# Designing an antibody against the parkin ubiquitin-like domain

The target is the ubiquitin-like domain of mouse parkin, an E3 ubiquitin-protein ligase. The site lies mainly across its β-strands, bordered by a loop and part of a helix.

Target sequence: MIVFVRFNSSYGFPVEVDSDTSILQLKEVVAKRQGVPADQLRVIFAGKELPNHLTVQNCDLEQQSIVHIVQRPRRR

Starting antibody Fv: VH: QVQLVQSGAEVKKPGASVKVSCKAFGYIFTDGFMHWVRQAPGQGLEWVGWIYPYAGLTNYAQKFQGRVTMTRDTSISTAYMELSRLRSDDTAVYYCARAEDVFDPLDIWGQGTMVTVSS VL: DIQMTQSPSSVSASVGDRVTIACRASESIGSDLNWYQQRPGKAPQLLIYAASNLQSGVPSRFSGSGSGTDFTLTINSLQPEDFATYYCQQSYSLSGTFGGGTKLEIK

Modelled complex:
């Protein structure tokens, strides 16, 4: 299925996922595409941050859902 | 060099269907999103929907749900829009227009296809 | 659905004038607002994207501003070739809805 990722601001792109795709796997795809560290990414859907261990099925993502992905550098 | 070329003008009777084609040149057809936008004589632009040619995925304006079908043939880089159960207020110029990605602007437009629906 | 309201519906101005055209979204669209120019008998052309970025080849007398719900297109030092209709369009949602258009007549 296709979900749409809105990255940081006004642009986005499609990502192909399966029902068992984890949020971590989604972060890894976006990280590779954008050239950023996956551990700096936060996935927002329906106003809530999705934890890495959830799957597409478990967080109610469906065809043409829009997720917001923001980059937040970690501080040491 | 990026270009969209549409099929020729159509004259149809009420109740018929019309299928407009849009052939893409100069970019990877499956990388973009193809929108359809219509303009009735003397009126503004009206968004009809889009197709994502990579997946054949479509999104239609609610007004056209059940009457419009968007398809593509990736082997010839061509998108199609079919509108059924035509009525006189479907008379318009129909444009195809490309967005590079899902939330991007419409940066390349076809020349338009005039569809006239008259009894 | 996100409604786009454009004003005025028409404006008459002279060569050299500064013209502003407004576009309002029914809900916040961030900066995902695009402007198109349509000359009579021609297909629309992208003028400004993401509220304020000029498309390649667009003269610098055109500028865009705004975010959220309120947006403005400005033409400084109006030229005869700017006689056209201008449309705003949101690309924030999956549906690409247009404003009603503003016809610019040069007097």
């Amino acid at each position: 299925m296709i979900v749409f990722v809105r990255f940081n601001s006004s642009y986005g792109f499609p990502v192909e996922v399966d029902s068992d795709t984890s949020i971590l796997q989604l972060k890894e795809v976006v990280a590779k595409r954008q050239g950023v560290p996956a551990d700096q990414l936060r996935v927002i859907f329906a106003g809530k941050e999705l934890p890495n261990h959830l799957t597409v099925q478990n967080c109610d993502l469906e065809q043409q859902s829009i997720v917001h992905i923001v980059q937040r550098p970690r501080r040491r | 060099q990026v270009q969209l070329v549409q099929s020729g003008a159509e004259v149809k009777k009420p109740g018929a269907s019309v299928k407009v084609s849009c052939k893409a040149f100069g970019y990877i057809f499956t990388d973009g999103f193809m929108h359809w936008v219509r303009q009735a004589p003397g009126q503004g632009l009206e968004w009809v929907g889009w197709i994502y040619p990579y997946a054949g995925l479509t999104n239609y304006a609610q007004k056209f749900q059940g009457r419009v079908t968007m398809t593509r043939d990736t082997s010839i880089s061509t998108a199609y829009m079919e509108l059924s159960r035509l009525r006189s207020d479907d008379t318009a110029v129909y444009y195809c227009a490309r967005a590079e990605d899902v939330f991007d602007p419409l940066d390349i437009w076809g020349q338009g296809t005039m569809v006239t629906v008259s009894s | 659905d996100i409604q786009m309201t454009q004003s005025p519906s028409s404006v008459s101005a002279s060569v050299g004038d500064r013209v502003t055209i407004a576009c309002r979204a029914s809900e916040s669209i961030g900066s995902d607002l695009n402007w198109y120019q349509q000359r009579p008998g021609k297909a629309p052309q992208l003028l400004i994207y993401a509220a304020s970025n000029l498309q390649s080849g667009v003269p610098s007398r055109f500028s865009g501003s705004g975010s959220g719900t309120d947006f403005t297109l400005t033409i400084n030092s109006l030229q005869p070739e700017d006689f056209a209709t201008y449309y705003c369009q949101q690309s924030y949602s999956l549906s690409g809805t247009f404003g009603g258009g503003t016809k610019l007549e040069i007097k």

All structures and effects described here come from computation, not from experiment. Numbering runs sequentially along each chain instead of following an antibody scheme. Antibody residues are marked heavy or light, and unmarked residues belong to the target. Each step modifies the baseline, the best design up to that point.

## Around target F4 and R6

What follows from heavy T58→Y + light A50→E + light Y92→Q? Heavy T58 and light Y92 make backbone hydrogen bonds to Q64 and R6 respectively, the tyrosine also rests against R6, and light A50 has no steady contact.

Predicted affinity is lower, so the baseline stays. Both bonds survive, light S91 adds one to R6, and light E50 grazes S10 and Y11. Light Q92 loses the packing against R6, which may be the cost.

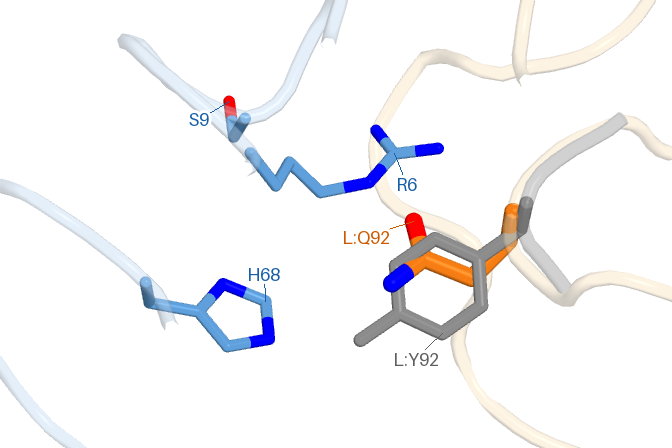
Light Y92→Q near target R6, S9 and H68, with the old side chain gray, the new one orange and target residues blue. These views use one predicted model apiece and draw its polar contacts as dashes; a bond that most other predictions lack is treated as absent in the text.

How does heavy L57→V + heavy V102→Y + light Y92→F fare? Heavy L57 lies against I2, F4, Q63 and Q64, heavy V102 against F4, and light Y92 against R6.

The step is predicted to be deleterious and is dropped. The antibody docks differently, with heavy V57 at A46, heavy Y102 at I44, H68 and V70, and light F92 at R42. A ring may not fit where the valine met F4, though no change is isolated.

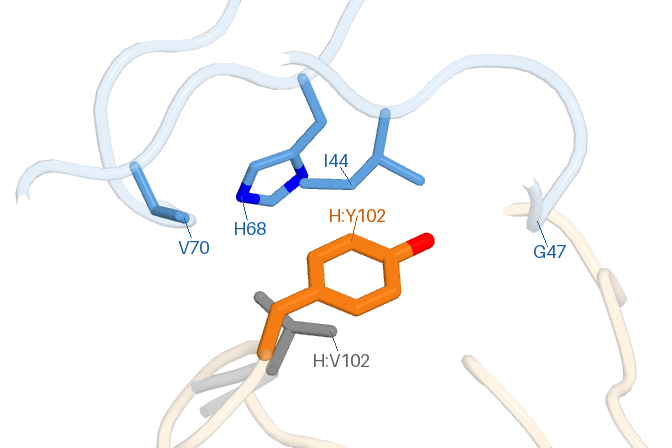
Heavy V102→Y near target I44, H68 and V70, with the old binder overlaid on the new pose.

What about heavy Y52→M + heavy F103→Y + light S91→E? Heavy Y52 covers I2 and P14, heavy F103 contacts F4, R6, G12 and I66, and light S91 just reaches R6.

Predicted affinity is far lower, and the baseline stands. In another altered pose, heavy M52 meets H68, heavy Y103 sits among R42, I44, V70 and R72 while bonding to E49, and light E91 forms a salt bridge with R72. The phenylalanine's original niche may not accommodate a hydroxyl.

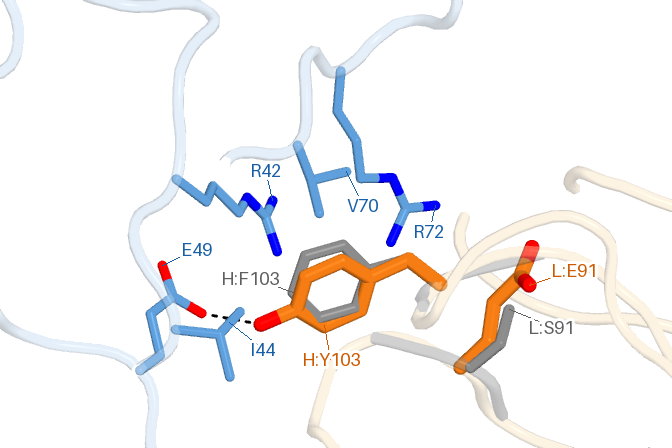
Heavy F103→Y + light S91→E near target R42, I44, E49, V70 and R72, with the old binder overlaid on the new pose.

What does heavy T58→N + light S31→N + light D32→N do? Heavy T58 bonds to Q64 through its backbone, light S31 has no steady partner, and light D32 touches S10 and forms a salt bridge with R6.

It is predicted to be beneficial and becomes the baseline. Heavy N58 keeps the bond, light N31 stays free, and light N32 only brushes R6, S9 and S10. Heavy L57 and heavy F103 lose contact with F4. These contacts do not explain the gain.

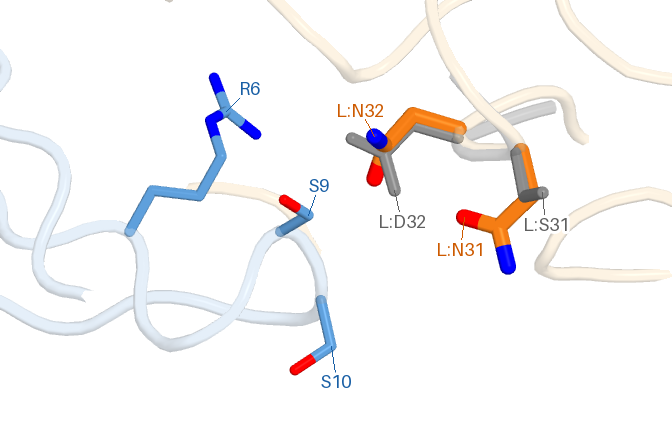
Light D32→N + light S31→N near target R6, S9 and S10.

## Heavy CDR2 and CDR3 across the strands

Where does heavy Y54→K + heavy D101→G + light N31→S lead? Heavy Y54 grazes E16, heavy D101 lies against F13 and pairs with the charge of R33, and light N31 has no steady contact.

The predicted effect is neutral, leaving the baseline in place. None of the new residues holds a contact, and heavy N59 loses its bond to Q64. The R33 salt bridge seems dispensable, perhaps because water competes well for such charges.

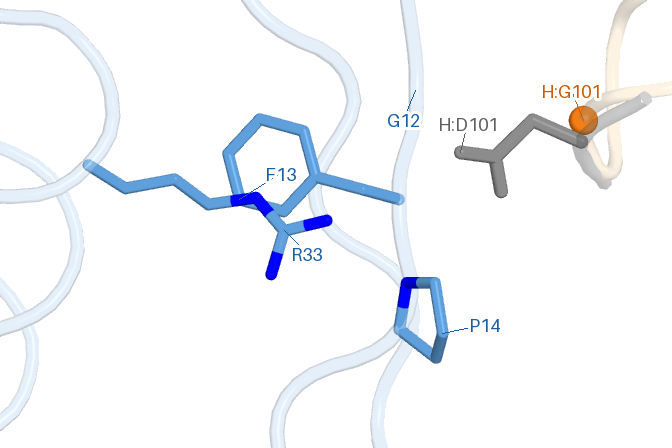
Heavy D101→G near target G12, F13, P14 and R33.

What happens with heavy W50→M + heavy F103→I + light Y92→E? Heavy W50 contacts F4 and Q64, heavy F103 contacts R6, G12 and I66, and light Y92 lies along R6.

This step is predicted to be strongly deleterious and is discarded. The complex cannot be modelled reliably, so new contacts are unknown. Losing these aromatic rings together probably strips away much of the complementary surface.

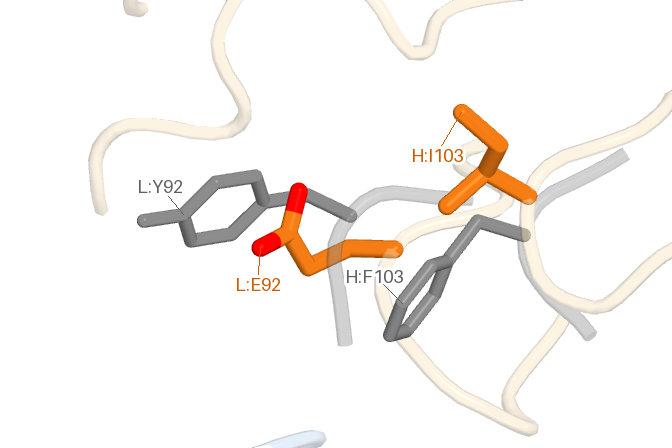
Heavy F103→I + light Y92→E, with the old binder overlaid on the new pose.

How does the design respond to heavy A55→L + heavy L57→V + heavy D104→Y? Heavy A55 skims I2, heavy L57 meets I2, Q63 and Q64, and heavy D104 has no steady partner.

Its predicted affinity is lower, and the baseline holds. Heavy L55 reaches I2 and E16, and heavy Y104 brushes Y11 and G12, but heavy V57 gives up Q63. Both steps with this valine fare poorly, suggesting that leucine's reach matters.

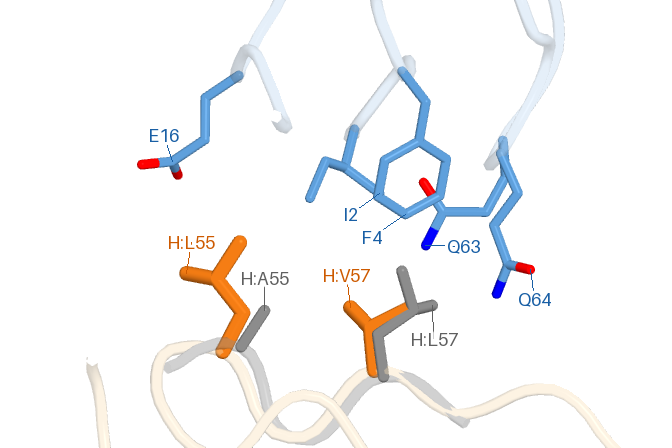
Heavy L57→V + heavy A55→L near target I2, E16, Q63 and Q64.

What comes of heavy W50→H + heavy Y54→V + heavy D101→Y? Heavy W50 rests against F4 and Q64, heavy Y54 skims E16, and heavy D101 engages F13 and R33.

A strongly deleterious effect is predicted, so nothing is kept. Heavy H50 and heavy V54 have no steady contacts, and heavy Y101 turns to Y11. Heavy L57 and heavy N59 also let go of Q64. Histidine may be too small to replace the tryptophan there.

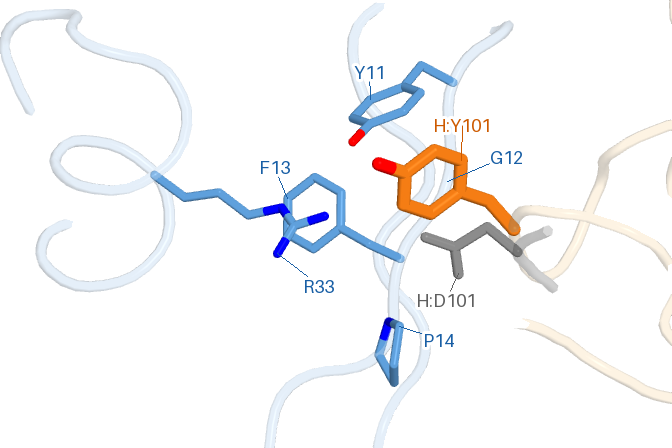
Heavy D101→Y near target Y11, F13 and R33.

And heavy A55→V + heavy N58→T + heavy D101→L? Heavy A55 grazes I2, the heavy N58 backbone bonds to Q64, and heavy D101 contacts F13 and R33.

Predicted affinity falls below the baseline, which is retained. Heavy V55 settles against I2 and heavy T58 keeps the bond, but heavy L101 only skims G12, F13 and R33. Neighbouring heavy V102 loses G12 and F13, so leucine may unseat the loop.

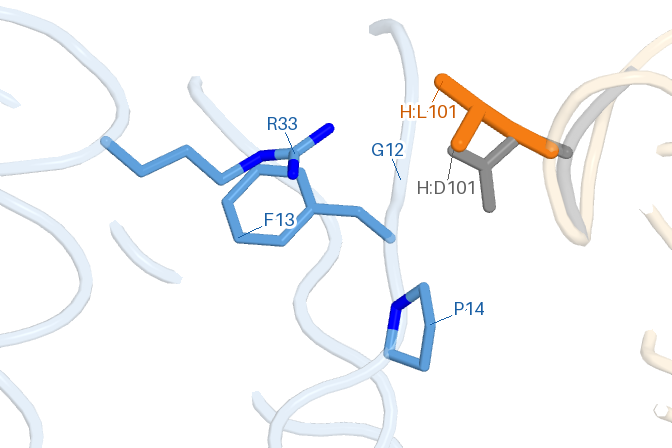
Heavy D101→L near target G12, F13 and R33.

What is the effect of heavy L57→Y + heavy D101→Y + light Y92→E? Heavy L57 touches I2, Q63 and Q64, heavy D101 touches F13 and R33, and light Y92 covers R6.

Predicted affinity is much lower, and the step is set aside. Heavy Y57 trades Q64 for M1, heavy Y101 spans Y11 to F13 and bonds to R33, and light E92 forms a salt bridge with R6. These additions may not repay the lost packing, which again includes that of heavy V102 against G12 and F13.

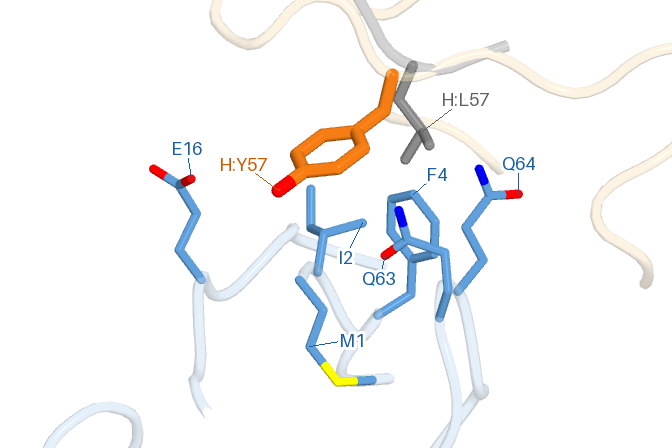
Heavy L57→Y near target M1, I2, Q63 and Q64.

## Beside target S10 and F13

How does heavy A55→V + heavy D101→N + light I29→V compare? Heavy A55 just reaches I2, heavy D101 meets F13 and bridges to R33, and light I29 has no steady contact.

Predicted affinity is higher, making this the new baseline. Heavy N101 keeps F13 without the salt bridge, heavy V55 grazes I2, and light V29 stays free. Light N32 gains a bond to the S10 backbone. A compact neutral amide may suit this strand, although the changes share the credit.

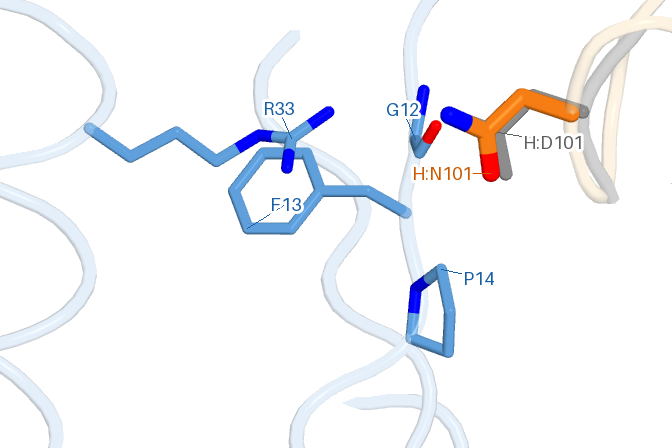
Heavy D101→N near target G12, F13 and R33.

What results from heavy N101→W + light N31→L + light N32→T? Heavy N101 rests against F13, light N31 brushes S9 and S10, and light N32 bonds to the S10 backbone.

The combination is predicted to be strongly deleterious and is dropped. Heavy W101 spreads over Y11, F13, P14 and R33, while light L31 and light T32 make only glancing contacts. Heavy V102 loses F13, so crowding by tryptophan may contribute, as may the lost S10 bond.

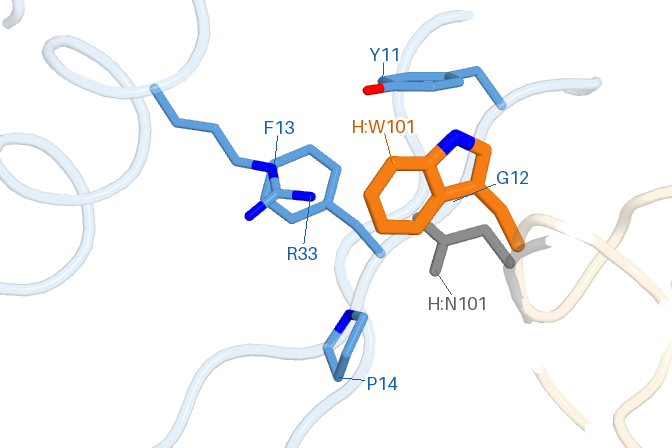
Heavy N101→W near target Y11, F13, P14 and R33.

## Heavy CDR2, from target Q64 to E16

What does heavy N58→T + heavy E100→L + light N31→S bring? Heavy N58 bonds to Q64, heavy E100 has no steady partner, and light N31 skims S9 and S10.

Predicted affinity is about the same, and the baseline stays. Heavy L100 and light S31 hold no contacts, while heavy T58 preserves the Q64 bond. That bond uses the antibody backbone, which probably explains why it survives different side chains.

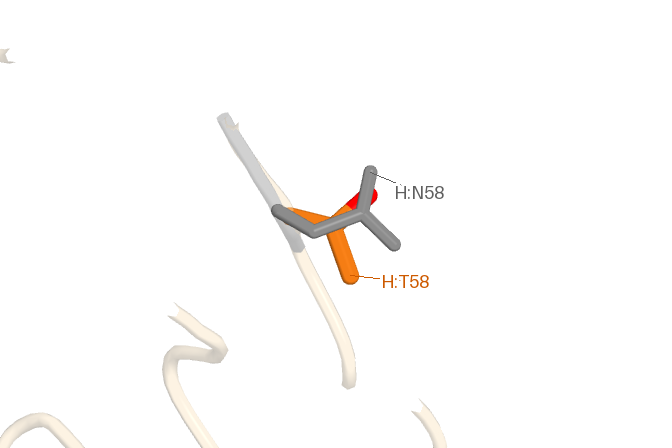
A close view of heavy N58→T.

What about heavy W50→H + heavy N59→M + heavy F103→Q? Heavy W50 lies against F4 and Q64, heavy N59 bonds to Q64, and heavy F103 sits among R6, G12 and I66.

Predicted affinity is far lower, so the baseline remains. No dependable pose emerges. The likely cause is the combined loss of large hydrophobic rings and a hydrogen-bonding amide, whose contributions cannot be separated.

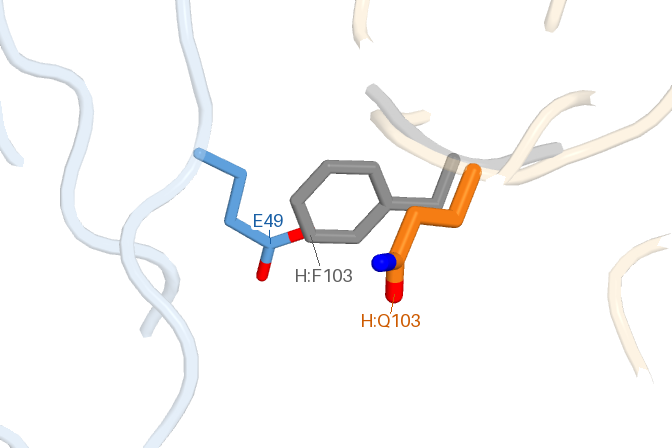
Heavy F103→Q near target E49, with the old binder overlaid on the new pose.

How does heavy G32→S + heavy Y54→K + light S93→Q turn out? Heavy Y54 grazes E16, and the other old residues have no steady contacts.

It is predicted to be slightly beneficial and becomes the baseline. None of the new side chains steadily touches the target, and light N32 loses its hold on S10, so contacts do not explain the gain. Longer-range attraction between heavy K54 and E16 is one possibility.

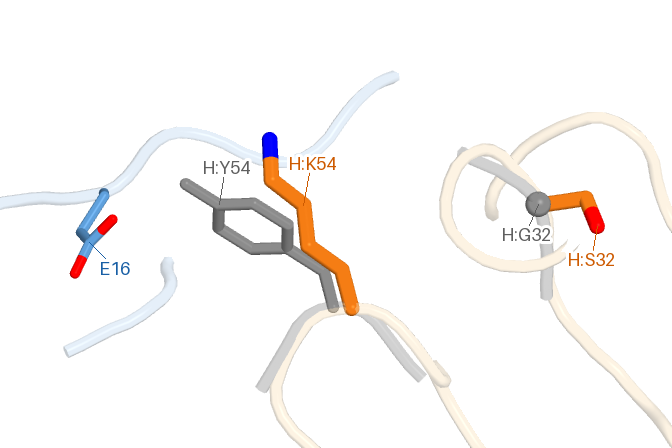
Heavy Y54→K + heavy G32→S near target E16.

## Heavy CDR3 and light CDR1

What follows from heavy N58→T + heavy N101→D + light N32→D? Heavy N58 bonds to Q64, heavy N101 touches F13 and now bonds to the G12 backbone, and light N32 brushes R6 and S10.

The step is predicted to be deleterious and is not kept. Heavy T58 retains its bond and the salt bridges to R33 and R6 return, but the G12 bond disappears. The aspartates may pay more to shed water than they recover by pairing with arginine.

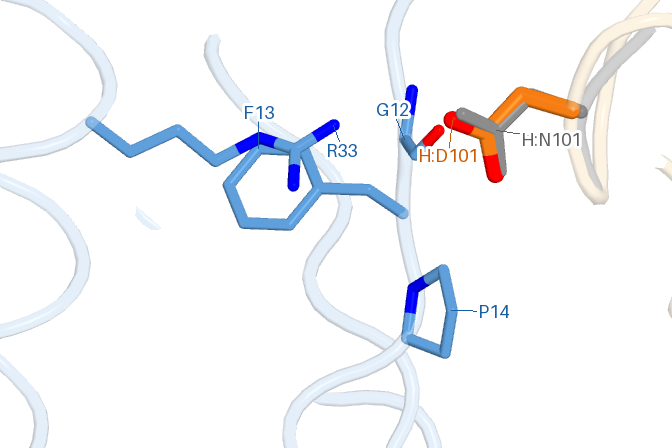
Heavy N101→D near target G12, F13 and R33.

Where does heavy F103→I + light N32→Q + light Y92→W leave the design? Heavy F103 contacts R6, G12 and I66, light N32 skims R6 and S10, and light Y92 lies along R6.

Its predicted affinity is much lower, and the baseline stands. Light Q32 bonds to the S10 backbone and light W92 adds H68, but heavy I103 touches only Y11 and G12. Heavy V102 loses G12 and F13. Isoleucine probably cannot fill the ring's place between R6 and I66.

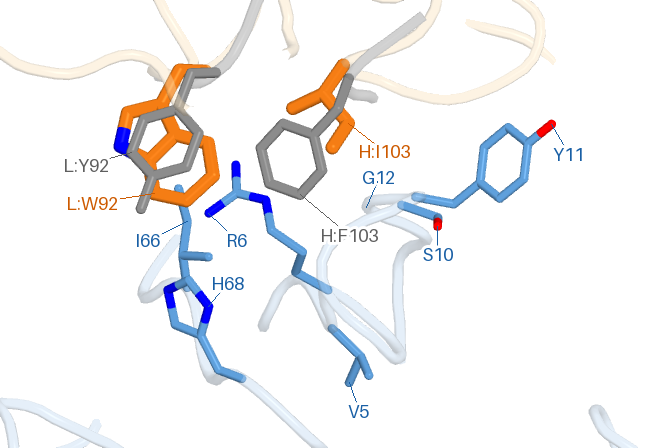
Heavy F103→I + light Y92→W near target R6, Y11, G12, I66 and H68.

What happens with heavy Y52→V + heavy N101→R + light N32→Q? Heavy Y52 covers P14, heavy N101 engages G12 and F13, and light N32 grazes R6 and S10.

These changes are predicted to be strongly deleterious and are discarded. Light Q32 bonds to the S10 backbone, but heavy V52 loses P14 and heavy R101 leaves G12 and F13 for Y11. Valine may be too short for its place, and arginine too long.

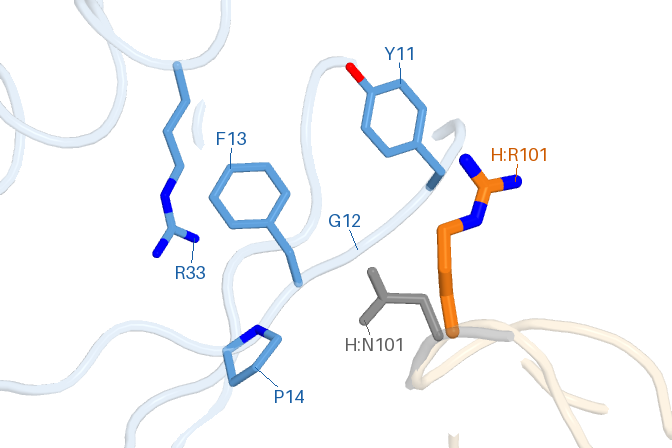
Heavy N101→R near target Y11, G12, F13 and R33.

## The whole interface

The best design carries heavy G32→S + Y54→K + A55→V + T58→N + D101→N and light I29→V + S31→N + D32→N + S93→Q. Its predicted affinity is far higher than that of the starting antibody, and its interface is modelled with confidence.

Final sequence: VH: QVQLVQSGAEVKKPGASVKVSCKAFGYIFTDSFMHWVRQAPGQGLEWVGWIYPKVGLNNYAQKFQGRVTMTRDTSISTAYMELSRLRSDDTAVYYCARAENVFDPLDIWGQGTMVTVSS VL: DIQMTQSPSSVSASVGDRVTIACRASESVGNNLNWYQQRPGKAPQLLIYAASNLQSGVPSRFSGSGSGTDFTLTINSLQPEDFATYYCQQSYQLSGTFGGGTKLEIK

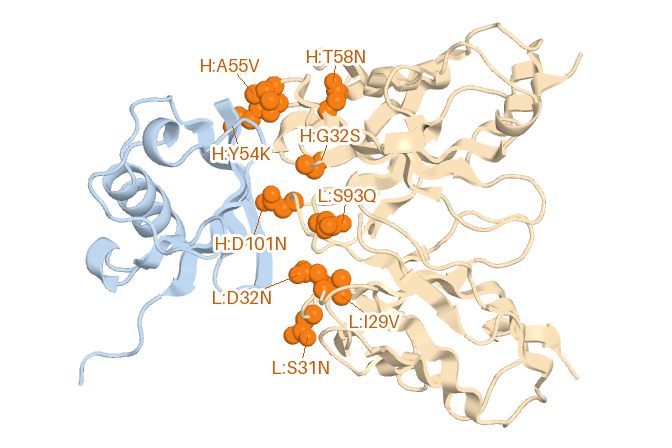
The final complex, with the target pale blue, the binder pale orange and side chains that differ from the start as orange spheres.

The predictions favor an aromatic and aliphatic surface over the target's strands. Heavy F33, heavy W50, heavy V102 and light L94 surround F4, heavy Y52 covers P14, and heavy F103 and light Y92 lie against R6. Near Q64, they favor leucine at heavy 57, with hydrogen bonds from the heavy 58 backbone and the heavy N59 amide. At heavy 101 and light 32, they favor compact neutral asparagines over aspartates that form salt bridges.

They disfavor bulky residues at heavy 101, valine or tyrosine at heavy 57, and every tested replacement of heavy W50, heavy Y52, heavy F103 or light Y92. Because the changes came in groups, these preferences are inferences. Together they suggest that extra contacts at the rim seldom make up for disturbed packing at the centre.